# Designing an antibody Fv against a DUF86 domain-containing protein

The target, from Nostocales, has the sequence: MKQTTLDALLRVYVKLEEIIRELYNLADDAVDRGDYDDASLLQARANILYEQMENIDVIISELGG

The starting antibody Fv is: VH: QVQLVQSGAEVKKPGASVKVSCKASGYMRRIPNVVWVRQAPGQGLEWMGDLYDKNGETFYSENFKGRVTMTRDTSTSTVYMELSSLRSEDTAVYYCARIIGFTSFILHWGQGTLVTVSS VL: DIQMTQSPSSLSASVGDRVTITCQASQDIYSAVSWYQQKPGKAPKLLIYYTDDLYDGVPSRFSGSGSGQDYTLTISSLQPEDFATYYCLQYYSYPLTFGQGTKLEIK

Predicted complex (target, then binder):
Amino acid sequence: MKQTTLDALLRVYVKLEEIIRELYNLADDAVDRGDYDDASLLQARANILYEQMENIDVIISELGG
Amino acid sequence: QVQLVQSGAEVKKPGASVKVSCKASGYMRRIPNVVWVRQAPGQGLEWMGDLYDKNGETFYSENFKGRVTMTRDTSTSTVYMELSSLRSEDTAVYYCARIIGFTSFILHWGQGTLVTVSS
Amino acid sequence: DIQMTQSPSSLSASVGDRVTITCQASQDIYSAVSWYQQKPGKAPKLLIYYTDDLYDGVPSRFSGSGSGQDYTLTISSLQPEDFATYYCLQYYSYPLTFGQGTKLEIK
């Protein structure tokens, strides 16, 4: 894998992690307010993105290793 | 939010072993790929080895060959670093840290675990 | 192994100064360098990765540059909270290797 492709994947990983972290924090805030429908929505979207972040990690591991 | 939480400080005698734990926390649902780095008092950072999530594969620094073992427990999202045959030069803060894939910059650091080796 | 030679080993500067810290790799590392800040008693924190990409929450006065074997961390206007030790790390190839560190002291 070219270095530029690896660095692009690493950059995407970092940005995705930031988004995921924010979504989980918003879900926790919603739970604290009792907004359980909102909490469930936010957590479901964060979980989907988490799986994509893990797929990127796997790609980097396989091609780097 | 803290993503890697390490076990507490330890005091050991020369010749003993120490086992430091590192637990994934916060939003993480899996143990990430982990690197261990140590820092002796007043010194720089020294890479010790890696433990990969996907296959459990380890790579150890030659400086610690035969004395370091890294393991994981997926049921508790915890990784361990064990250093045997301790000597005074092993007094240091030991960090676990998250990397991405096989080779990357270090994204997140644990808080560090002070291990003091004294007679 | 790739050696990272970091300089200077220590530096004194005043608030508001522009500060530069350099790392030289023993071979090309293709911009695969990251920079860390460490305050006493604390773990290092990521500042910059891939030569010049600023990590989330890092103030814009921090910047990185370089290519090939030569890389630089710059603080454009030094603040009191920037008093720390700074490390570079190459992650192009194993083993991962750090520079020796630069202790930044504020006059």
């Amino acid at each position: 894998m070219k270095q530029t492709t690896l660095d692009a994947l690493l950059r995407v990983y970092v940005k995705l992690e930031e988004i995921i972290r924010e979504l989980y924090n918003l879900a926790d805030d919603a739970v604290d307010r009792g907004d359980y429908d909102d909490a469930s929505l936010l957590q479901a979207r964060a979980n989907i993105l988490y799986e994509q972040m893990e797929n990127i990690d796997v790609i980097i591991s396989e091609l780097g290793g | 939010q803290v993503q890697l939480v390490q076990s507490g400080a330890e005091v050991k005698k020369p010749g003993a072993s120490v086992k430091v734990s590192c637990k994934a926390s916060g939003y993480m649902r899996r143990i990430p790929n982990v690197v261990w780095v140590r820092q002796a008092p007043g010194q720089g950072l020294e890479w010790m080895g890696d433990l990969y999530d996907k296959n459990g594969e380890t790579f150890y620094s030659e400086n610690f060959k035969g004395r370091v073992t890294m393991t994981r427990d997926t049921s508790t999202s915890t990784v361990y670093m064990e250093l045997s045959s301790l000597r005074s030069e092993d007094t240091a803060v030991y960090y676990c840290a998250r990397i991405i894939g096989f080779t990357s910059f270090i994204l997140h650091w644990g808080q560090g675990t002070l291990v003091t080796v004294s007679s | 192994d790739i050696q990272m030679t970091q300089s200077p080993s220590s530096l004194s500067a005043s608030v508001g100064d522009r500060v530069t810290i350099t790392c030289q790799a023993s071979q090309d590392i293709y911009s695969a360098v990251s920079w860390y800040q460490q305050k006493p008693g604390k773990a290092p924190k990521l500042l910059i990765y891939y030569t010049d990409d600023l990590y989330d929450g890092v103030p814009s006065r921090f910047s990185g540059s370089g290519s090939g074997q030569d890389y630089t961390l710059t603080i454009s206007s030094l603040q009191p909270e920037d008093f720390a030790t700074y490390y570079c790390l190459q992650y192009y190839s194993y083993p991962l290797t750090f520079g020796q560190g630069t202790k930044l002291e504020i006059k």

The site is largely helical, with exposed hydrophobic residues such as L10, Y13 and V14 among charged ones such as R11, E17 and E54. Binder residues are marked HC (heavy chain) or LC (light chain), and unmarked residues belong to the target. Numbering is sequential along each chain.

All structures and outcomes here are computed predictions, untested by experiment. Each step modifies the template, meaning the best design so far, and is compared with it.

## Step 1: HC R30->K

HC R30, in CDR-H1, packs against E54 and forms a salt bridge with it. On a first look, lysine is predicted to hurt binding, so the template stands.

The variant has no reliable bound structure. Lysine keeps the charge, which suggests that the reach or broad hydrogen-bonding surface of arginine's guanidinium group matters.

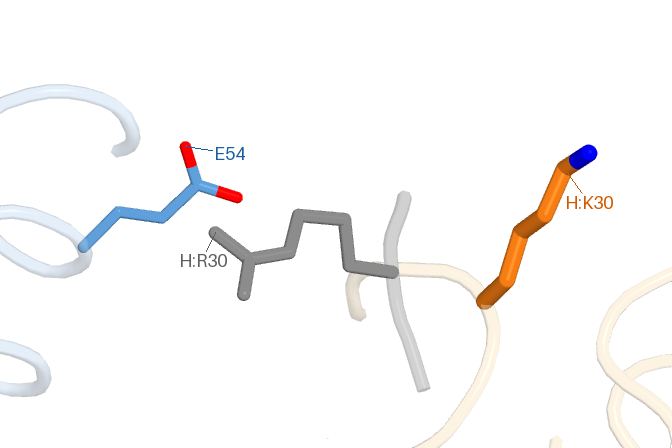
HC R30->K beside E54, with the old side chain gray, the new one orange and the target blue. Here and below, any dashes link polar atoms that lie close in one sampled model; only those that persist from model to model count as bonds in the text.

## Step 2: HC I100->P

HC I100, in CDR-H3, rests against L10 and Y13. With proline, the modelled interaction loses strength, and the substitution is dropped.

The variant cannot be placed with confidence. Proline offers less hydrophobic reach and restricts the backbone, either of which could disturb the loop's fit.

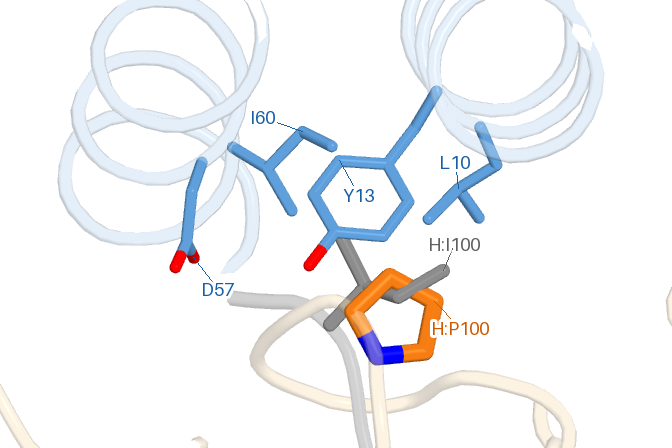
HC I100->P with L10, Y13, D57 and I60.

## Step 3: HC Y27->G

HC Y27, in CDR-H1, hydrogen-bonds to E17 and lies against E17, I20, R21, Y24 and Y50. The glycine variant's predicted binding is judged worse, and tyrosine stays.

No dependable pose emerges. Removing the ring probably leaves a broad patch uncovered and makes the loop more flexible.

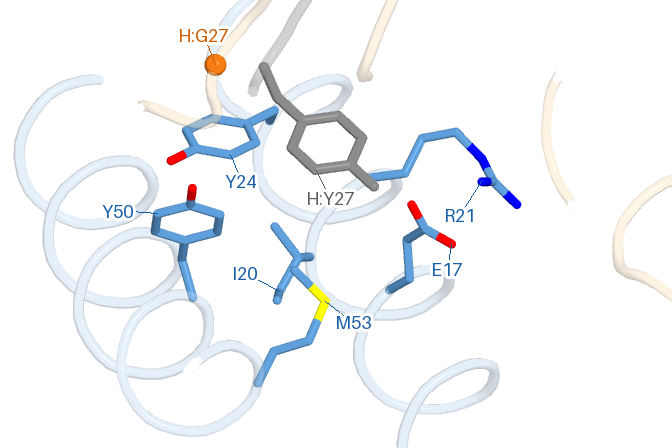
HC Y27->G with E17, I20, R21, Y24, Y50 and M53.

## Step 4: HC G101->R + LC Y49->F

HC G101, in CDR-H3, makes a backbone hydrogen bond to D57, while the framework residue LC Y49 touches V14. Together the substitutions seem to hurt predicted binding, and neither is kept.

The bound arrangement is uncertain. Arginine may crowd a close backbone approach, and phenylalanine lacks tyrosine's hydroxyl, but their effects cannot be separated.

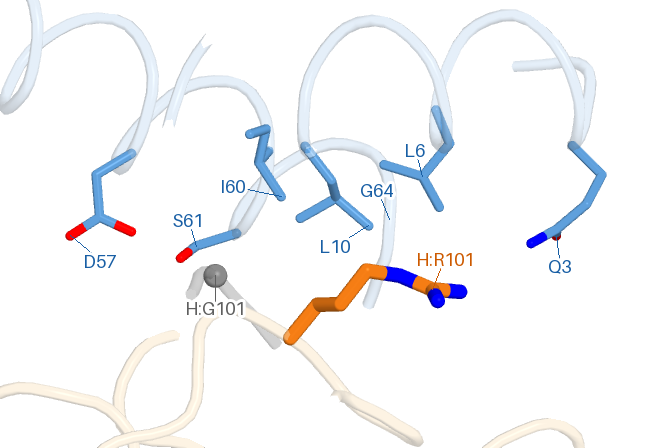
HC G101->R with Q3, L6, L10, D57, I60, S61 and G64.

## Step 5: HC Y27->H

The template's HC Y27 spans the patch from E17 to Y50. With histidine, the modelled interaction keeps about the same strength, and the template is unchanged.

Histidine retains only the packing against Y24. Since glycine fares worse, a flat ring may matter more here than tyrosine's full set of contacts.

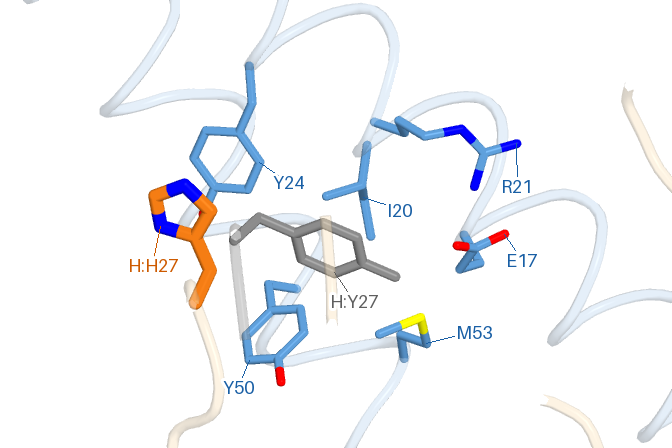
HC Y27->H with E17, I20, R21, Y24, Y50 and M53.

## Step 6: LC D53->K

LC D53, in CDR-L2, forms a salt bridge with R11. The lysine variant is judged worse in predicted binding and is set aside.

Its new contacts cannot be read reliably. Reversing the charge probably replaces attraction to R11 with repulsion.

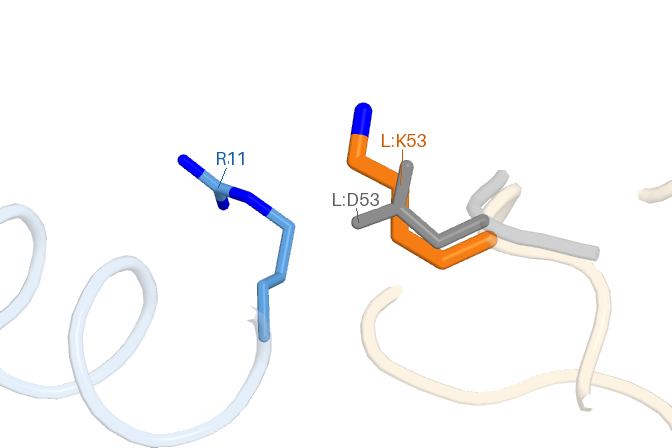
LC D53->K beside R11.

## Step 7: HC R30->Q

HC R30 still pairs with E54. Glutamine is expected to hurt binding, so arginine remains.

No convincing complex is predicted. Glutamine can hydrogen-bond but cannot form a salt bridge. Taken with the lysine result, this suggests that the position needs arginine's shape as well as its charge.

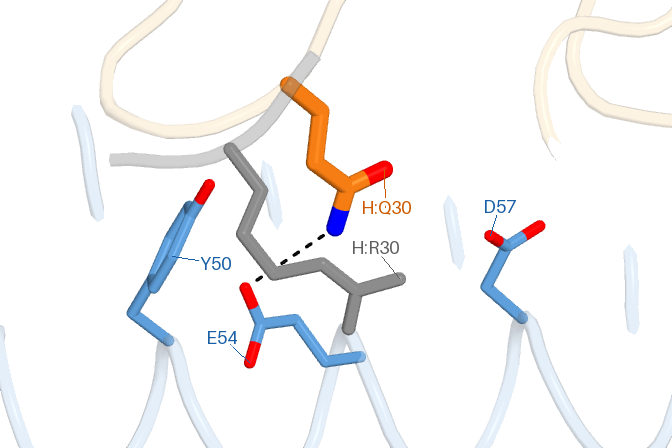
HC R30->Q with Y50, E54 and D57.

## Step 8: LC Y49->L

LC Y49 lays its ring against V14. The leucine variant's computed interaction is weaker than the template's, and it is not carried forward.

The pose is unresolved. Although hydrophobic, branched leucine may be a poor replacement for a flat ring with a polar tip.

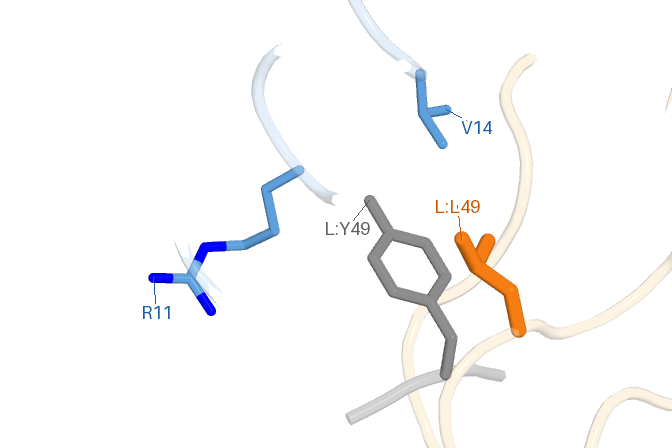
LC Y49->L with R11 and V14.

## Step 9: LC Y91->R

LC Y91, in CDR-L3, only grazes D7 and L10. The arginine variant's predicted binding is judged better, and it becomes the template.

LC R91 makes no persistent target contact, but the interface shifts elsewhere. HC L107 now packs against E17, LC Y49 reaches L10, and LC Y50 gains a backbone hydrogen bond to K2. Meanwhile, HC R29 loses its hydrogen bond to N47, HC R98 its packing with Y13, and HC I100 its packing with L10. The benefit appears indirect, perhaps a change in how the Fv sits.

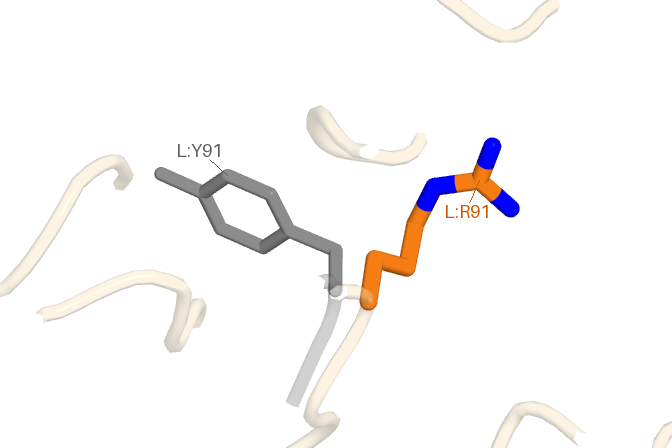
LC Y91->R, with the old binder laid onto the new pose and no target residue near enough to draw.

## Step 10: HC R98->L + LC S31->N

HC R98, in CDR-H3, now only brushes Y13, E17, Y50 and M53. LC S31, in CDR-L1, packs against K2. The pair seems to hurt modelled binding and is discarded.

HC L98 skims E17, and LC N31 skims Q3. LC Y50 loses its packing and hydrogen bond with K2, while LC D52 loses its salt bridge to K2 and sits near the like-charged D7. A loosened hold on K2 is a plausible cause, though either substitution could be responsible.

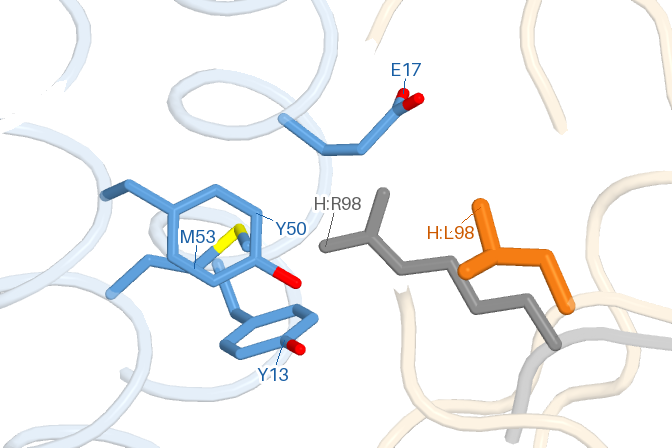
HC R98->L with Y13, E17, Y50 and M53.

## Step 11: HC D53->E + LC D53->E

HC D53, in CDR-H2, lies near the like-charged E54. LC D53 forms salt bridges with K2 and R11, packs against R11 and sits close to D7. With both lengthened, the predicted interaction weakens greatly, and both aspartates stay.

No trustworthy pose results. The extra methylene groups might misalign the salt bridges or push negative charge toward E54 and D7, but neither substitution is tried alone.

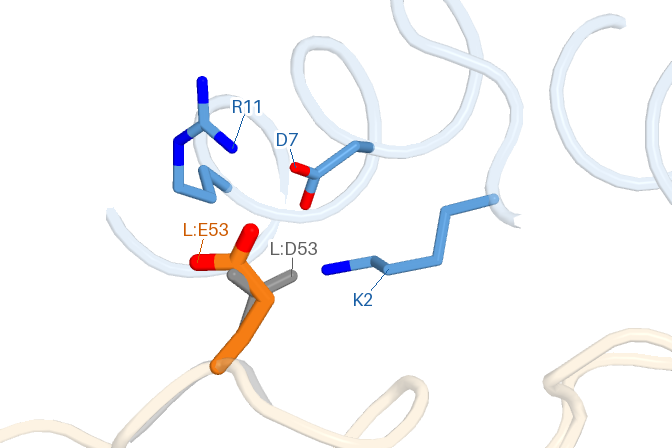
LC D53->E with K2, D7 and R11, the variant laid onto the earlier design's pose.

## Step 12: HC F102->Y

HC F102, in CDR-H3, makes a backbone hydrogen bond to S61. The tyrosine variant is judged better in computed binding and becomes the template.

HC Y102 packs against S61, and HC H108 shifts its packing from E17 to R21. A more polar ring may suit this edge of the site, although no hydrogen bond from the new hydroxyl is evident.

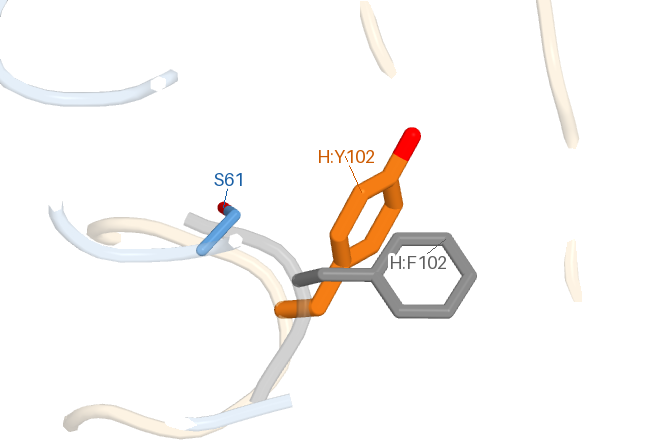
HC F102->Y beside S61.

## Step 13: LC Y55->D

LC Y55, in CDR-L2, rests on V14. Aspartate is predicted to hurt binding severely, so tyrosine is retained.

The complex cannot be modelled confidently. A short, charged side chain probably covers valine poorly and is costly to shield from water.

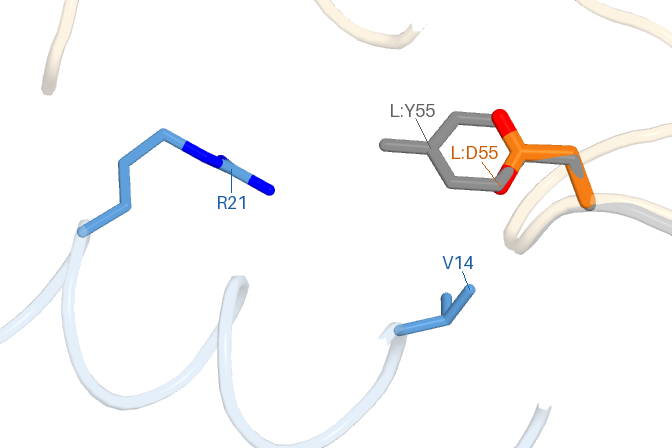
LC Y55->D with V14 and R21, the variant laid onto the earlier design's pose.

## Step 14: LC Y49->W

LC Y49 now packs against L10, R11 and V14. With tryptophan, the modelled interaction loses much of its strength, and the template stands.

Again there is no reliable pose. The larger ring may not fit. Since leucine and the pair containing phenylalanine also fare worse, tyrosine's particular size and hydroxyl may both matter.

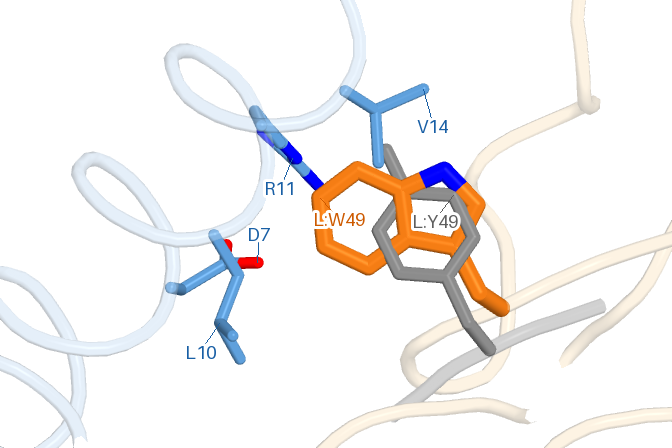
LC Y49->W with D7, L10, R11 and V14.

## Step 15: LC Y30->S + LC Y94->N

LC Y30, in CDR-L1, just grazes M1, and LC Y94, in CDR-L3, has no lasting target contact. The variant's predicted binding is judged better, and both substitutions are kept.

The new residues engage the target no more than the old ones. Elsewhere, HC Y27 regains packing with E17 and I20, HC R29 recovers its hydrogen bond to N47, and HC D53 no longer crowds E54. HC R30 loses packing with Y50, and HC H108 with R21. Removing peripheral bulk may let the Fv settle differently, but neither substitution can be credited alone.

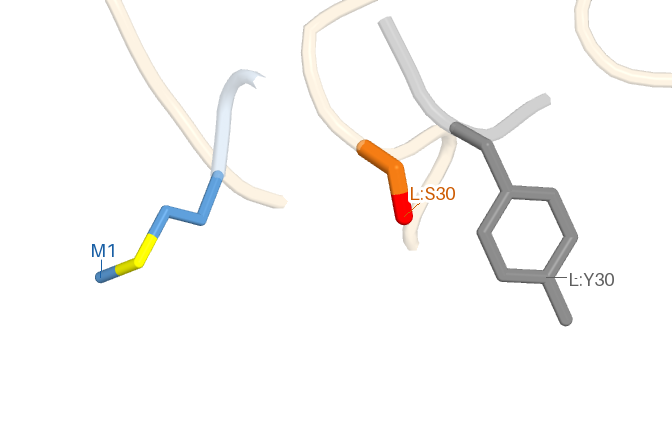
LC Y30->S beside M1.

## The final design and what the target favors

The best design carries HC F102->Y + LC Y30->S + LC Y91->R + LC Y94->N. Its predicted binding is far better than that of the starting Fv, with moderate confidence in the modelled interface.

Its sequence is: VH: QVQLVQSGAEVKKPGASVKVSCKASGYMRRIPNVVWVRQAPGQGLEWMGDLYDKNGETFYSENFKGRVTMTRDTSTSTVYMELSSLRSEDTAVYYCARIIGYTSFILHWGQGTLVTVSS VL: DIQMTQSPSSLSASVGDRVTITCQASQDISSAVSWYQQKPGKAPKLLIYYTDDLYDGVPSRFSGSGSGQDYTLTISSLQPEDFATYYCLQRYSNPLTFGQGTKLEIK

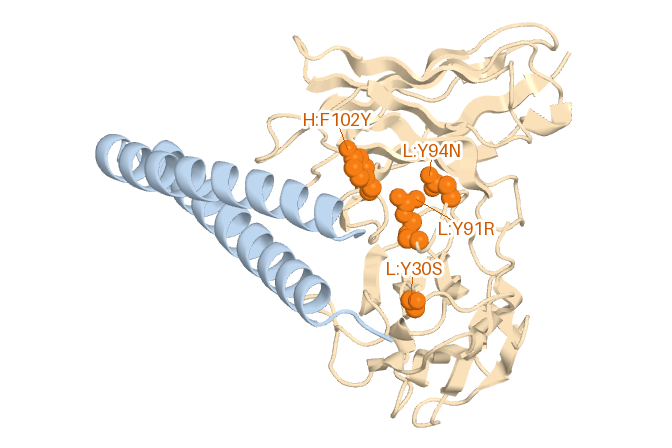
The final complex, with the target pale blue, the binder pale orange and side chains that differ from the start as orange spheres.

The predictions favor aromatic cover over L10 and V14, supplied by LC Y49, LC Y55 and HC F105, with HC I100 against Y13 and I60. They also favor a tyrosine or histidine ring at HC 27 against Y24, and tyrosine at HC 102 beside S61.

Around this packing, the preferred charges are arginine at HC 30 for E54 and aspartate at LC 53 near K2 and R11. LC S31, LC Y50 and LC D52 also hold K2, while HC G101 offers its backbone to D57. At LC 30, 91 and 94, which contact the target little, polar replacements for tyrosine are favored, apparently indirectly.

The predictions argue against glycine at HC 27, proline at HC 100, reversing the charge at LC 53 and placing an acid against V14. Even seemingly conservative substitutions deserve caution at HC R30 and LC Y49, where shape appears to count as much as charge or hydrophobicity.